Engineer: The target is a DUF4326 domain-containing protein, possibly just one domain of it: MPERIQRRRTKGWRMPEGAIYVGRPTKWGNPYALDIYRTDYPEYADQPGEWRRMATSDFHGLVTGRWDRFDDIPDYPRDAITELRGHDLVCWCPLDQPCHADVLLELANA

The starting design is an antibody Fv, with heavy (HC) and light (LC) chains: VH: QVQLQQSGAELMKPGASVKISCKATGYTFTNDYIEWVKQRPGHGLEWIGEIKPSDGTTHYNEKFKGKATFTADKSSNTAYMQLSSLTSEDSAVYYCARDDTERRRRIDYWGQGTSVTVSS VL: DIKMTQSPSSMYASLGERVTITCKASQDIYDELNWFQQKPGKSPKTLIYRTMFLDDGVPSRFSGSGSGQDYSLTISSLEYEDMGIYYCLQLSKRPLTFGSGTKLEIK

This is the structural model for those sequences.
């Protein structure tokens, strides 16, 4: 079962063999950067998990075609999602927080 | 202040077509969608589909394909839904509503509703 | 299509009581859920968007919560004006789908 893995800066941490890093600046990175929400929802600055929820929801809408992207958001390579099938996905987000990698796991392995 | 003003009640014969209007005031049509919703007594709310008036993009609930057709007129700031081949099952209140699809993802304004009655 | 299972279908409650209405989605809807109130003879009125954000002018006694497939609307202290029918709507995936509604009546 493919799973999300948190990338860490701690000494000795290594990318697991066969896992794919899906954070920026890779082509799979979430184009909804958290600084968008810092600008638009500064009242949640002490609750960055809420910004992550918003960014994950916006990412899901983008990659499933539910709504238009923002003007400053680059096109996302939806056809490249199939390349992730069967791979564990690595990103910086804490495992107890929402992440675009959860969306990618669902869509790639559906 | 934003308002969606719908056309008045319609009494129709089976087999006819009806066109319901939804005029927006207090904003100019943008990238937001106009959602169309059906409500029959005892049946709750049912999504018919949507139109993005700025470019004419439409999405239909498959159940209503061939029944409902959406158009919009940017010069009059008005969206339209046509229902064709009316039957008694089409008797309902129909709502238009604005879907703020940018950063908020909310339906923030509803029209007052248009009652359509199809006589048997 | 995403099925929204709303409960209860109806309820009676007293003034000042805490009321909770739930919606369960058949799959993850990524917090894209609105709550509406509809009073007799009126169009729906939006209360909550994106699970937890109050729409403009909505009293603070209303709150929304949930994640994944499980969502709730709470009225912290019921007032007479809160009587009506409540609906959830998922906006995550087309077709957009509503819960079946909860009729809230005051004793």

How does it sit?

Analyst: Every structure and outcome here is computed, and none is confirmed by experiment. Numbering runs sequentially along each chain, and residues without HC or LC are the target's. The light chain lies against helical residues Arg53, Ser57, Asp58 and His60. Both chains meet the loop carrying Arg66, Trp67 and Asp68, while HC Arg103 reaches Asp40, Tyr41 and Phe70. This design is our initial template, the best so far against which each mutant is compared.

Engineer: What about LC Tyr30→Phe + LC Leu91→Phe + LC Arg94→Lys? The tyrosine hydrogen-bonds to Glu106, the leucine's backbone to Arg66, and the arginine to the backbone of Gly65 and Arg66.

Analyst: The modelled interface deteriorates. LC Lys94 pairs with Asp68, but the pose shifts, those hydrogen bonds go, and HC Lys52 and HC Arg103 lose their salt bridges. One new charge pair probably cannot cover so many losses.

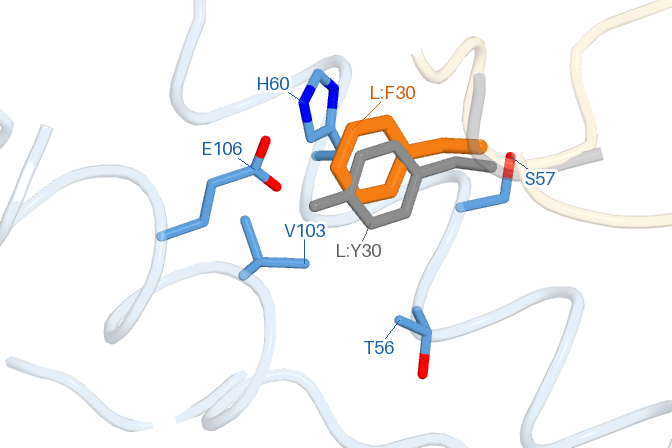
LC Tyr30→Phe beside Ser57, His60 and Glu106, with the old side chain gray, the new one orange and target residues blue. Each close-up shows one of several predicted models, with close polar atoms joined by dashes; the discussion ignores those that don't recur across predictions.

Engineer: And LC Tyr30→Phe + LC Arg50→Leu + LC Phe53→Ser? Besides the tyrosine's bond, the template has the arginine pairing with Asp58 and the phenylalanine against Tyr44 and Met54.

Analyst: This mutant's modelled interface deteriorates. LC Leu50 rests on Arg53 and Met54 but cannot form a salt bridge, LC Ser53 only grazes Glu50, and LC Phe30 lacks the hydroxyl for Glu106. Any of these could contribute.

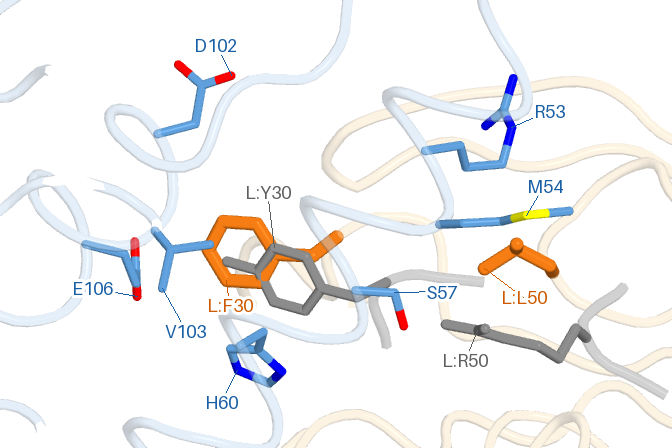
LC Tyr30→Phe + LC Arg50→Leu near Met54, Ser57 and His60.

Engineer: HC Asp99 forms a salt bridge with Arg66, and LC Thr51 brushes Arg53. What does HC Asp99→Trp + LC Thr51→Leu do?

Analyst: The modelled interface holds steady, so the template stays. HC Trp99 lies against Arg66 and Trp67, while LC Leu51 remains peripheral. HC Glu50 now pairs with Arg66, perhaps replacing the lost charge.

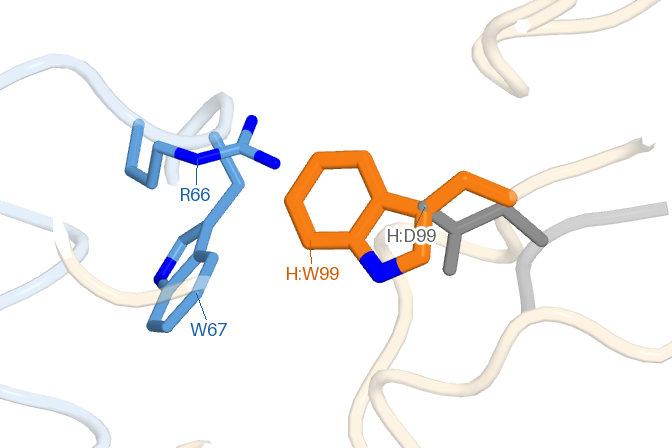
HC Asp99→Trp with Arg66 and Trp67.

Engineer: Take HC Arg104→Tyr + LC Asp31→Asn + LC Leu96→Ala. The aspartate pairs with Arg53; the arginine and leucine skim Tyr41 and Arg66, respectively.

Analyst: Here the modelled interface deteriorates. HC Tyr104 settles against Tyr41 and Asp58, but HC Arg103 loses its hold. Neutral LC Asn31 merely leans on Arg53, and LC Ala96 loses touch. The missing salt bridges may outweigh the added packing.

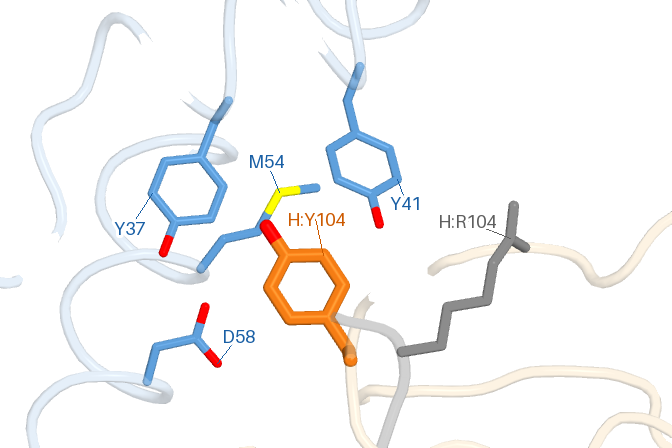
HC Arg104→Tyr among Tyr37, Tyr41, Met54 and Asp58.

Engineer: How about HC Arg104→Gly + LC Met52→Val + LC Arg94→Phe? The first two make glancing contacts, while the third bonds to the backbone of Gly65 and Arg66.

Analyst: Together they make the modelled interface deteriorate. LC Phe94 packs against Arg66 without those bonds, and HC Arg103 again lets go of Asp40, Tyr41 and Phe70. Replacing its neighbour may unsettle CDR-H3.

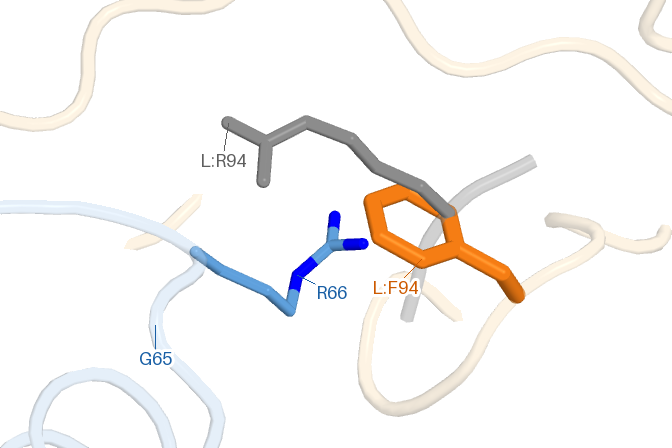
LC Arg94→Phe beside Gly65 and Arg66.

Engineer: Consider LC Tyr30→Trp + LC Phe53→Met + LC Arg94→Trp. The tyrosine covers Ser57, His60 and Val103, the phenylalanine meets Tyr44 and Met54, and the arginine sits by the like-charged Arg66.

Analyst: The modelled interface improves, and this becomes the template. LC Trp30 extends to Thr56 and Asp102 while still bonding to Ser57 and Glu106. LC Met53 fits against Tyr41 and Tyr44, and LC Trp94 against Gly65 and Arg66, which gains HC Glu35 and HC Glu50 as partners. Broader packing and less repulsion plausibly help, though no single mutation can take the credit.

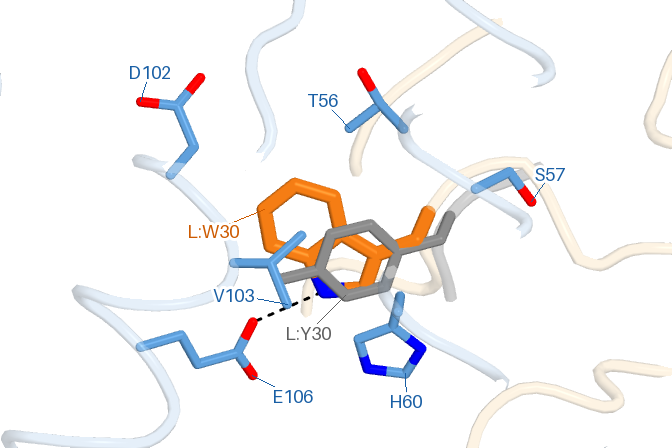
LC Tyr30→Trp among Thr56, His60, Asp102, Val103 and Glu106.

Engineer: Now LC Leu91→Ile + LC Ser92→His? The leucine touches Trp67 and bonds to Arg66 through its backbone; the serine hardly reaches His60 and Thr64.

Analyst: With this pair, the modelled interface deteriorates. Both new residues make backbone bonds with Arg66, but LC Trp30 loses its Thr56 and Asp102 packing and its Glu106 bond. The bulkier histidine may disturb it.

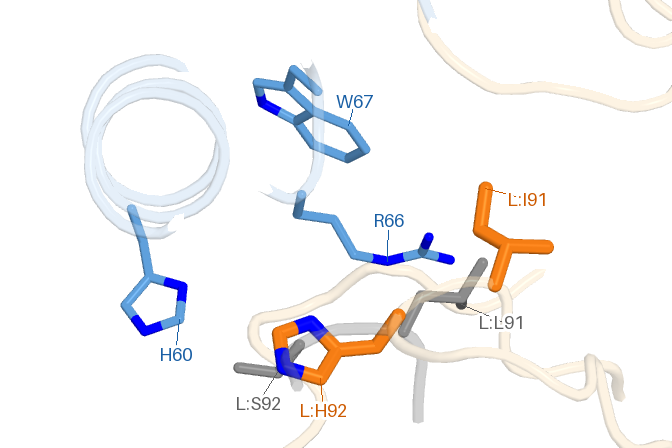
LC Leu91→Ile + LC Ser92→His near His60, Arg66 and Trp67.

Engineer: HC Tyr33 grazes Arg66, and HC Thr101 rests on Trp67. What follows from HC Tyr33→Gly + HC Thr101→Val?

Analyst: The modelled interface is essentially unchanged, and we keep the template. HC Val101 packs like the similarly shaped threonine. HC Gly33 loses touch, but there was apparently little to lose.

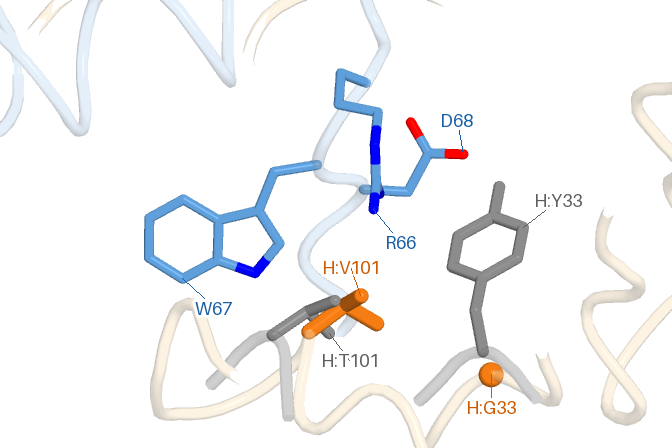
HC Thr101→Val + HC Tyr33→Gly near Arg66, Trp67 and Asp68.

Engineer: What of LC Trp30→Tyr + LC Glu32→Asp + LC Leu96→Pro? The tryptophan spans its broad patch, the glutamate has only faint contacts, and the leucine meets Arg66.

Analyst: The modelled interface deteriorates. LC Tyr30 covers less surface and LC Pro96 loses contact. LC Asp32 pairs with Arg66, but HC Glu35, HC Glu50 and HC Asp99 no longer do, probably a poor exchange.

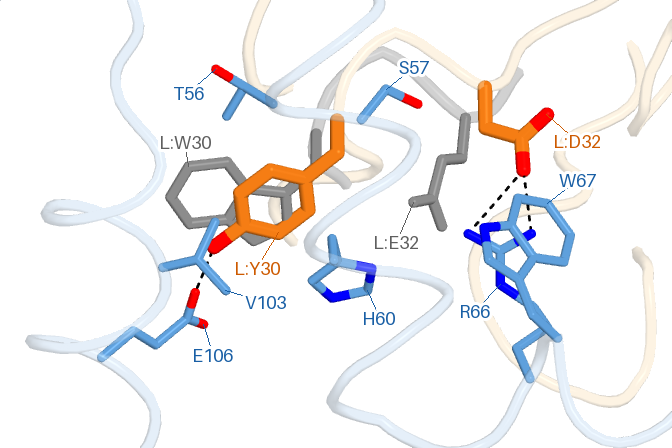
LC Trp30→Tyr + LC Glu32→Asp near His60, Arg66 and Val103.

Engineer: And HC Glu50→Ala + LC Arg50→His + LC Leu91→Glu? The glutamate pairs with Arg66, the arginine with Asp58, and the leucine packs against Trp67.

Analyst: On balance the modelled interface stays level, as does our template. HC Ala50 and LC His50 give up the salt bridges, but LC Glu91 forms one with Arg66. That residue seems able to take its acidic partner from either chain.

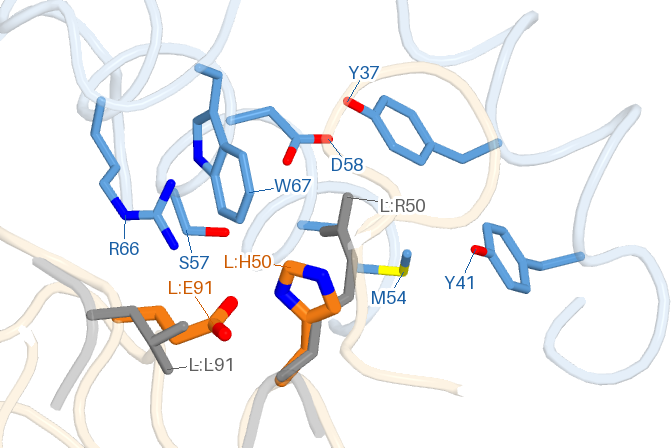
LC Arg50→His + LC Leu91→Glu near Asp58, Arg66 and Trp67.

Engineer: LC Glu32 and LC Ser92 both lie at the fringe of His60. How does LC Glu32→Pro + LC Ser92→Asp fare?

Analyst: The modelled interface barely moves, so neither is kept. LC Pro32 packs against Trp67 and LC Asp92 hydrogen-bonds to His60, perhaps offsetting the loss of the heavy chain's salt bridges to Arg66.

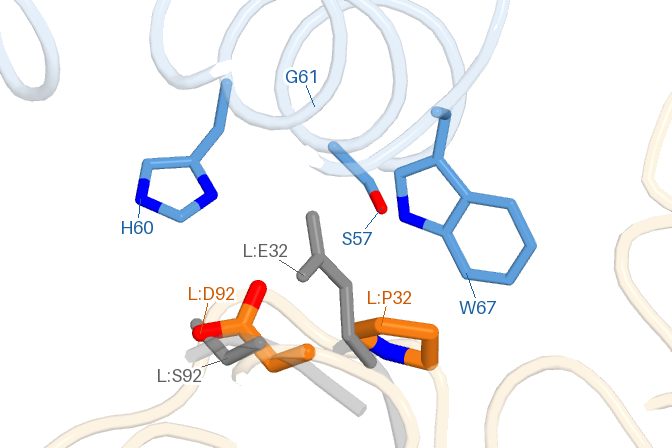
LC Glu32→Pro + LC Ser92→Asp beside His60 and Trp67.

Engineer: Then HC Arg105→Trp + LC Glu32→Asn + LC Leu91→Trp? The arginine pairs with Asp58 and, like the leucine, lies against Trp67; the glutamate only brushes it.

Analyst: The modelled interface deteriorates for this mutant. LC Asn32 bonds to Ser57 and both tryptophans reach Trp67, but the pose shifts and the heavy chain engages Arg69. Salt bridges to Asp58, Arg66 and Asp68 are lost. Two large rings may crowd this loop.

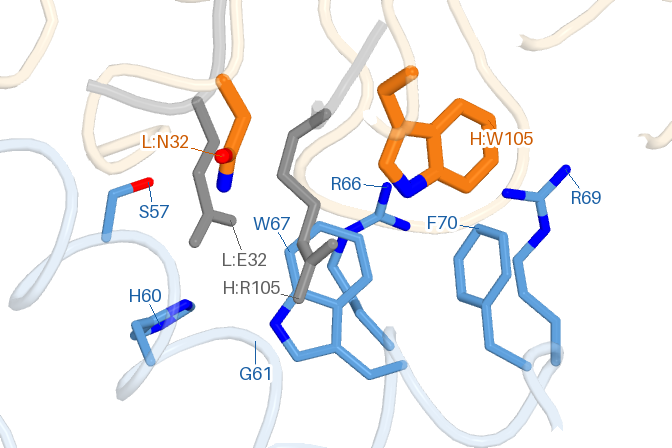
HC Arg105→Trp + LC Glu32→Asn near Ser57, Trp67 and Arg69.

Engineer: What about LC Tyr49→Lys + LC Ser92→Glu? The framework tyrosine has no lasting contact, and the serine skims His60 and Thr64.

Analyst: There is no real change in the modelled interface, and the template stands. LC Lys49 stays out of contact, while LC Glu92 pairs with Arg66. The pose shifts, and new heavy-chain contacts with Arg69 may balance those lost at Arg66 and Asp68.

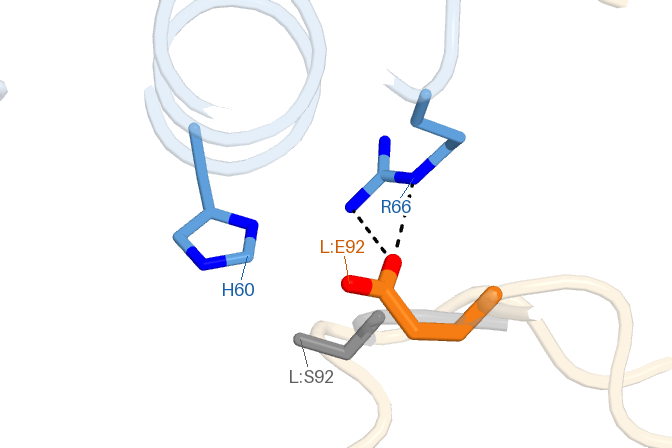
LC Ser92→Glu with His60 and Arg66.

Engineer: HC Lys52 pairs with Asp68, and LC Leu91 meets Arg66 and Trp67. What happens with HC Lys52→Arg + LC Leu91→Ile?

Analyst: The modelled interface improves, making this the template. Both residues keep those partners, HC Arg104 settles on Tyr41, and LC Trp30 bonds to His60, although HC Glu35 releases Arg66. Arginine's broader charged group may suit Asp68, but the contacts don't clearly explain the gain, and the isoleucine also appeared in a poorer mutant.

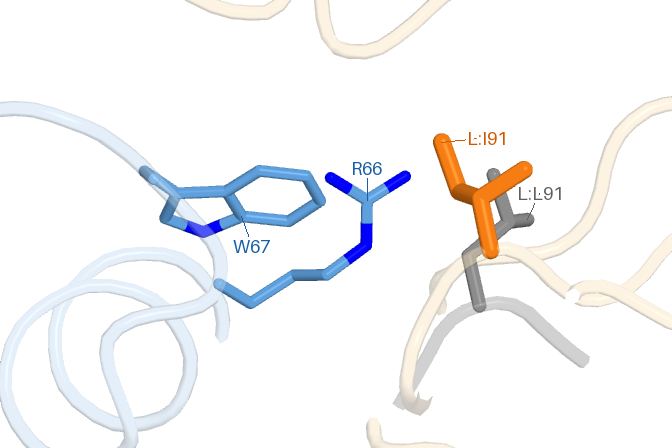
LC Leu91→Ile beside Arg66 and Trp67.

Engineer: And LC Glu32→Ile + LC Trp94→Arg? The glutamate now bonds to Ser57 near the like-charged Asp58, and the tryptophan covers Gly65 and Arg66.

Analyst: The modelled interface comes out much the same, so neither carries forward. LC Ile32 packs against Ser57 and Trp67, while LC Arg94 bonds to the backbone of Arg66. Removing one repulsion and adding another may cancel out.

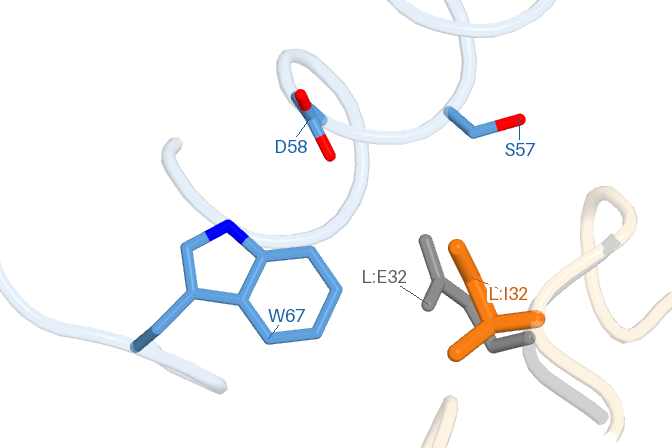
LC Glu32→Ile among Ser57, Asp58 and Trp67.

Engineer: Take HC Arg52→Ser + LC Tyr49→Val + LC Ser92→Tyr. The arginine holds Asp68, the tyrosine brushes Tyr41, and the serine grazes His60 and Arg66.

Analyst: The modelled interface deteriorates sharply. LC Tyr92 packs against and bonds to His60, but HC Ser52 and LC Val49 lose contact. The pose shifts, breaking the salt bridges of HC Arg103 and HC Arg105. Losing the Asp68 anchor and adding bulk near His60 are both plausible causes.

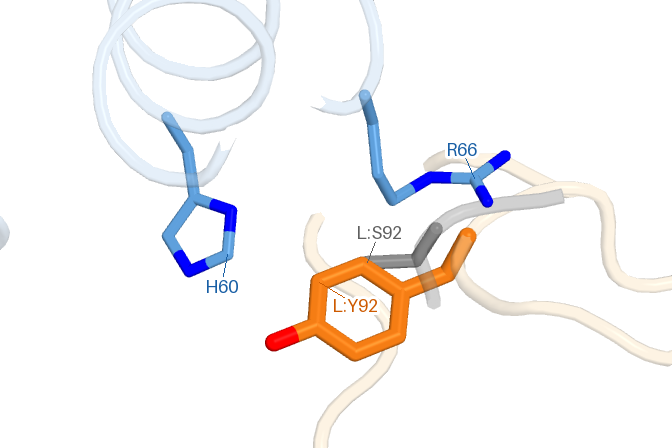
LC Ser92→Tyr with His60 and Arg66.

Engineer: How about HC Tyr33→Ser + LC Asp31→Asn + LC Ser92→Arg? The aspartate pairs with Arg53, while the tyrosine and serine lightly touch Asp68 and His60, respectively.

Analyst: The modelled interface deteriorates. LC Arg92 bonds to His60 and Arg66, but LC Trp30 leaves Asp102 and HC Ser33 loses contact. With LC Asn31, the salt bridge to Arg53 goes, as does the backbone bond from LC Gly66. That weakened hold probably contributes.

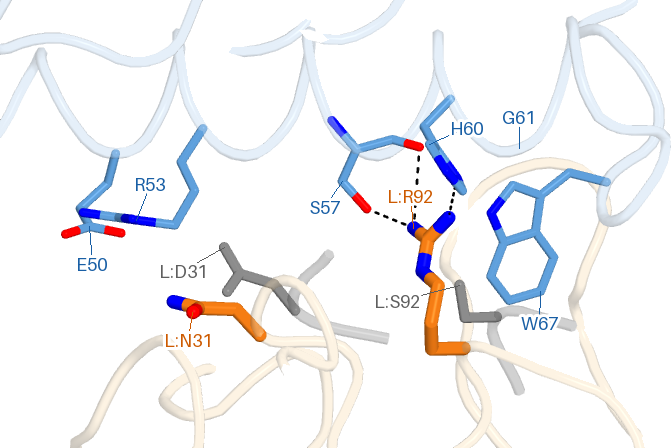
LC Ser92→Arg + LC Asp31→Asn near Arg53, Ser57 and His60.

Engineer: Which design comes out best overall?

Analyst: The one carrying HC Lys52→Arg + LC Tyr30→Trp + LC Phe53→Met + LC Leu91→Ile + LC Arg94→Trp. Its modelled interface improves greatly on the start and is predicted with confidence: VH: QVQLQQSGAELMKPGASVKISCKATGYTFTNDYIEWVKQRPGHGLEWIGEIRPSDGTTHYNEKFKGKATFTADKSSNTAYMQLSSLTSEDSAVYYCARDDTERRRRIDYWGQGTSVTVSS VL: DIKMTQSPSSMYASLGERVTITCKASQDIWDELNWFQQKPGKSPKTLIYRTMMLDDGVPSRFSGSGSGQDYSLTISSLEYEDMGIYYCLQISKWPLTFGSGTKLEIK

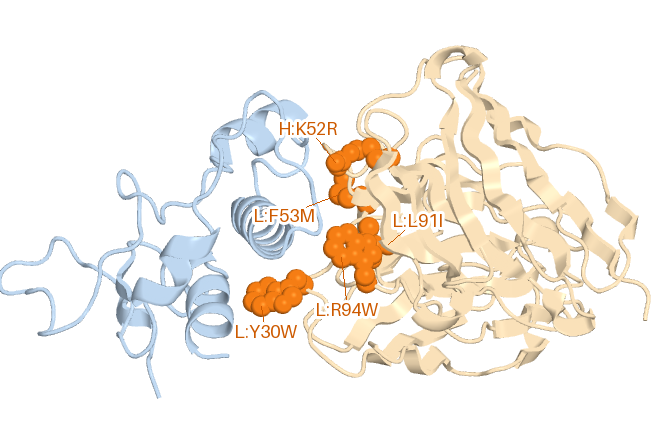
The whole final complex, with the target pale blue, the binder pale orange and side chains that differ from the start as orange spheres.

Engineer: So what does this target want from a binder?

Analyst: The predictions favor broad packing surrounded by complementary charges. Tryptophan at LC 30 covers the patch around His60 and Val103, and methionine at LC 53 fits Tyr41, Tyr44 and Met54. Isoleucine at LC 91 and tryptophan at LC 94 line the loop at Arg66 and Trp67, though both positions accept alternatives in some combinations.

Arginines at HC 52, HC 103 and HC 105 meet Asp68, Asp40 and Asp58, respectively, with LC Arg50 also on Asp58. Arg53 is best served by LC Asp31, and Arg66 by acids such as HC Glu50 and HC Asp99, which appear replaceable when another acid steps in.

The predictions lean against neutralizing LC Asp31, shrinking LC Trp30 or HC Arg52, replacing HC Arg104 or HC Arg105, and putting histidine, tyrosine or arginine at LC 92. Since mutations always come in groups, these are tendencies. Above all, avoid gaining a local contact at the expense of the surrounding salt bridges and packing.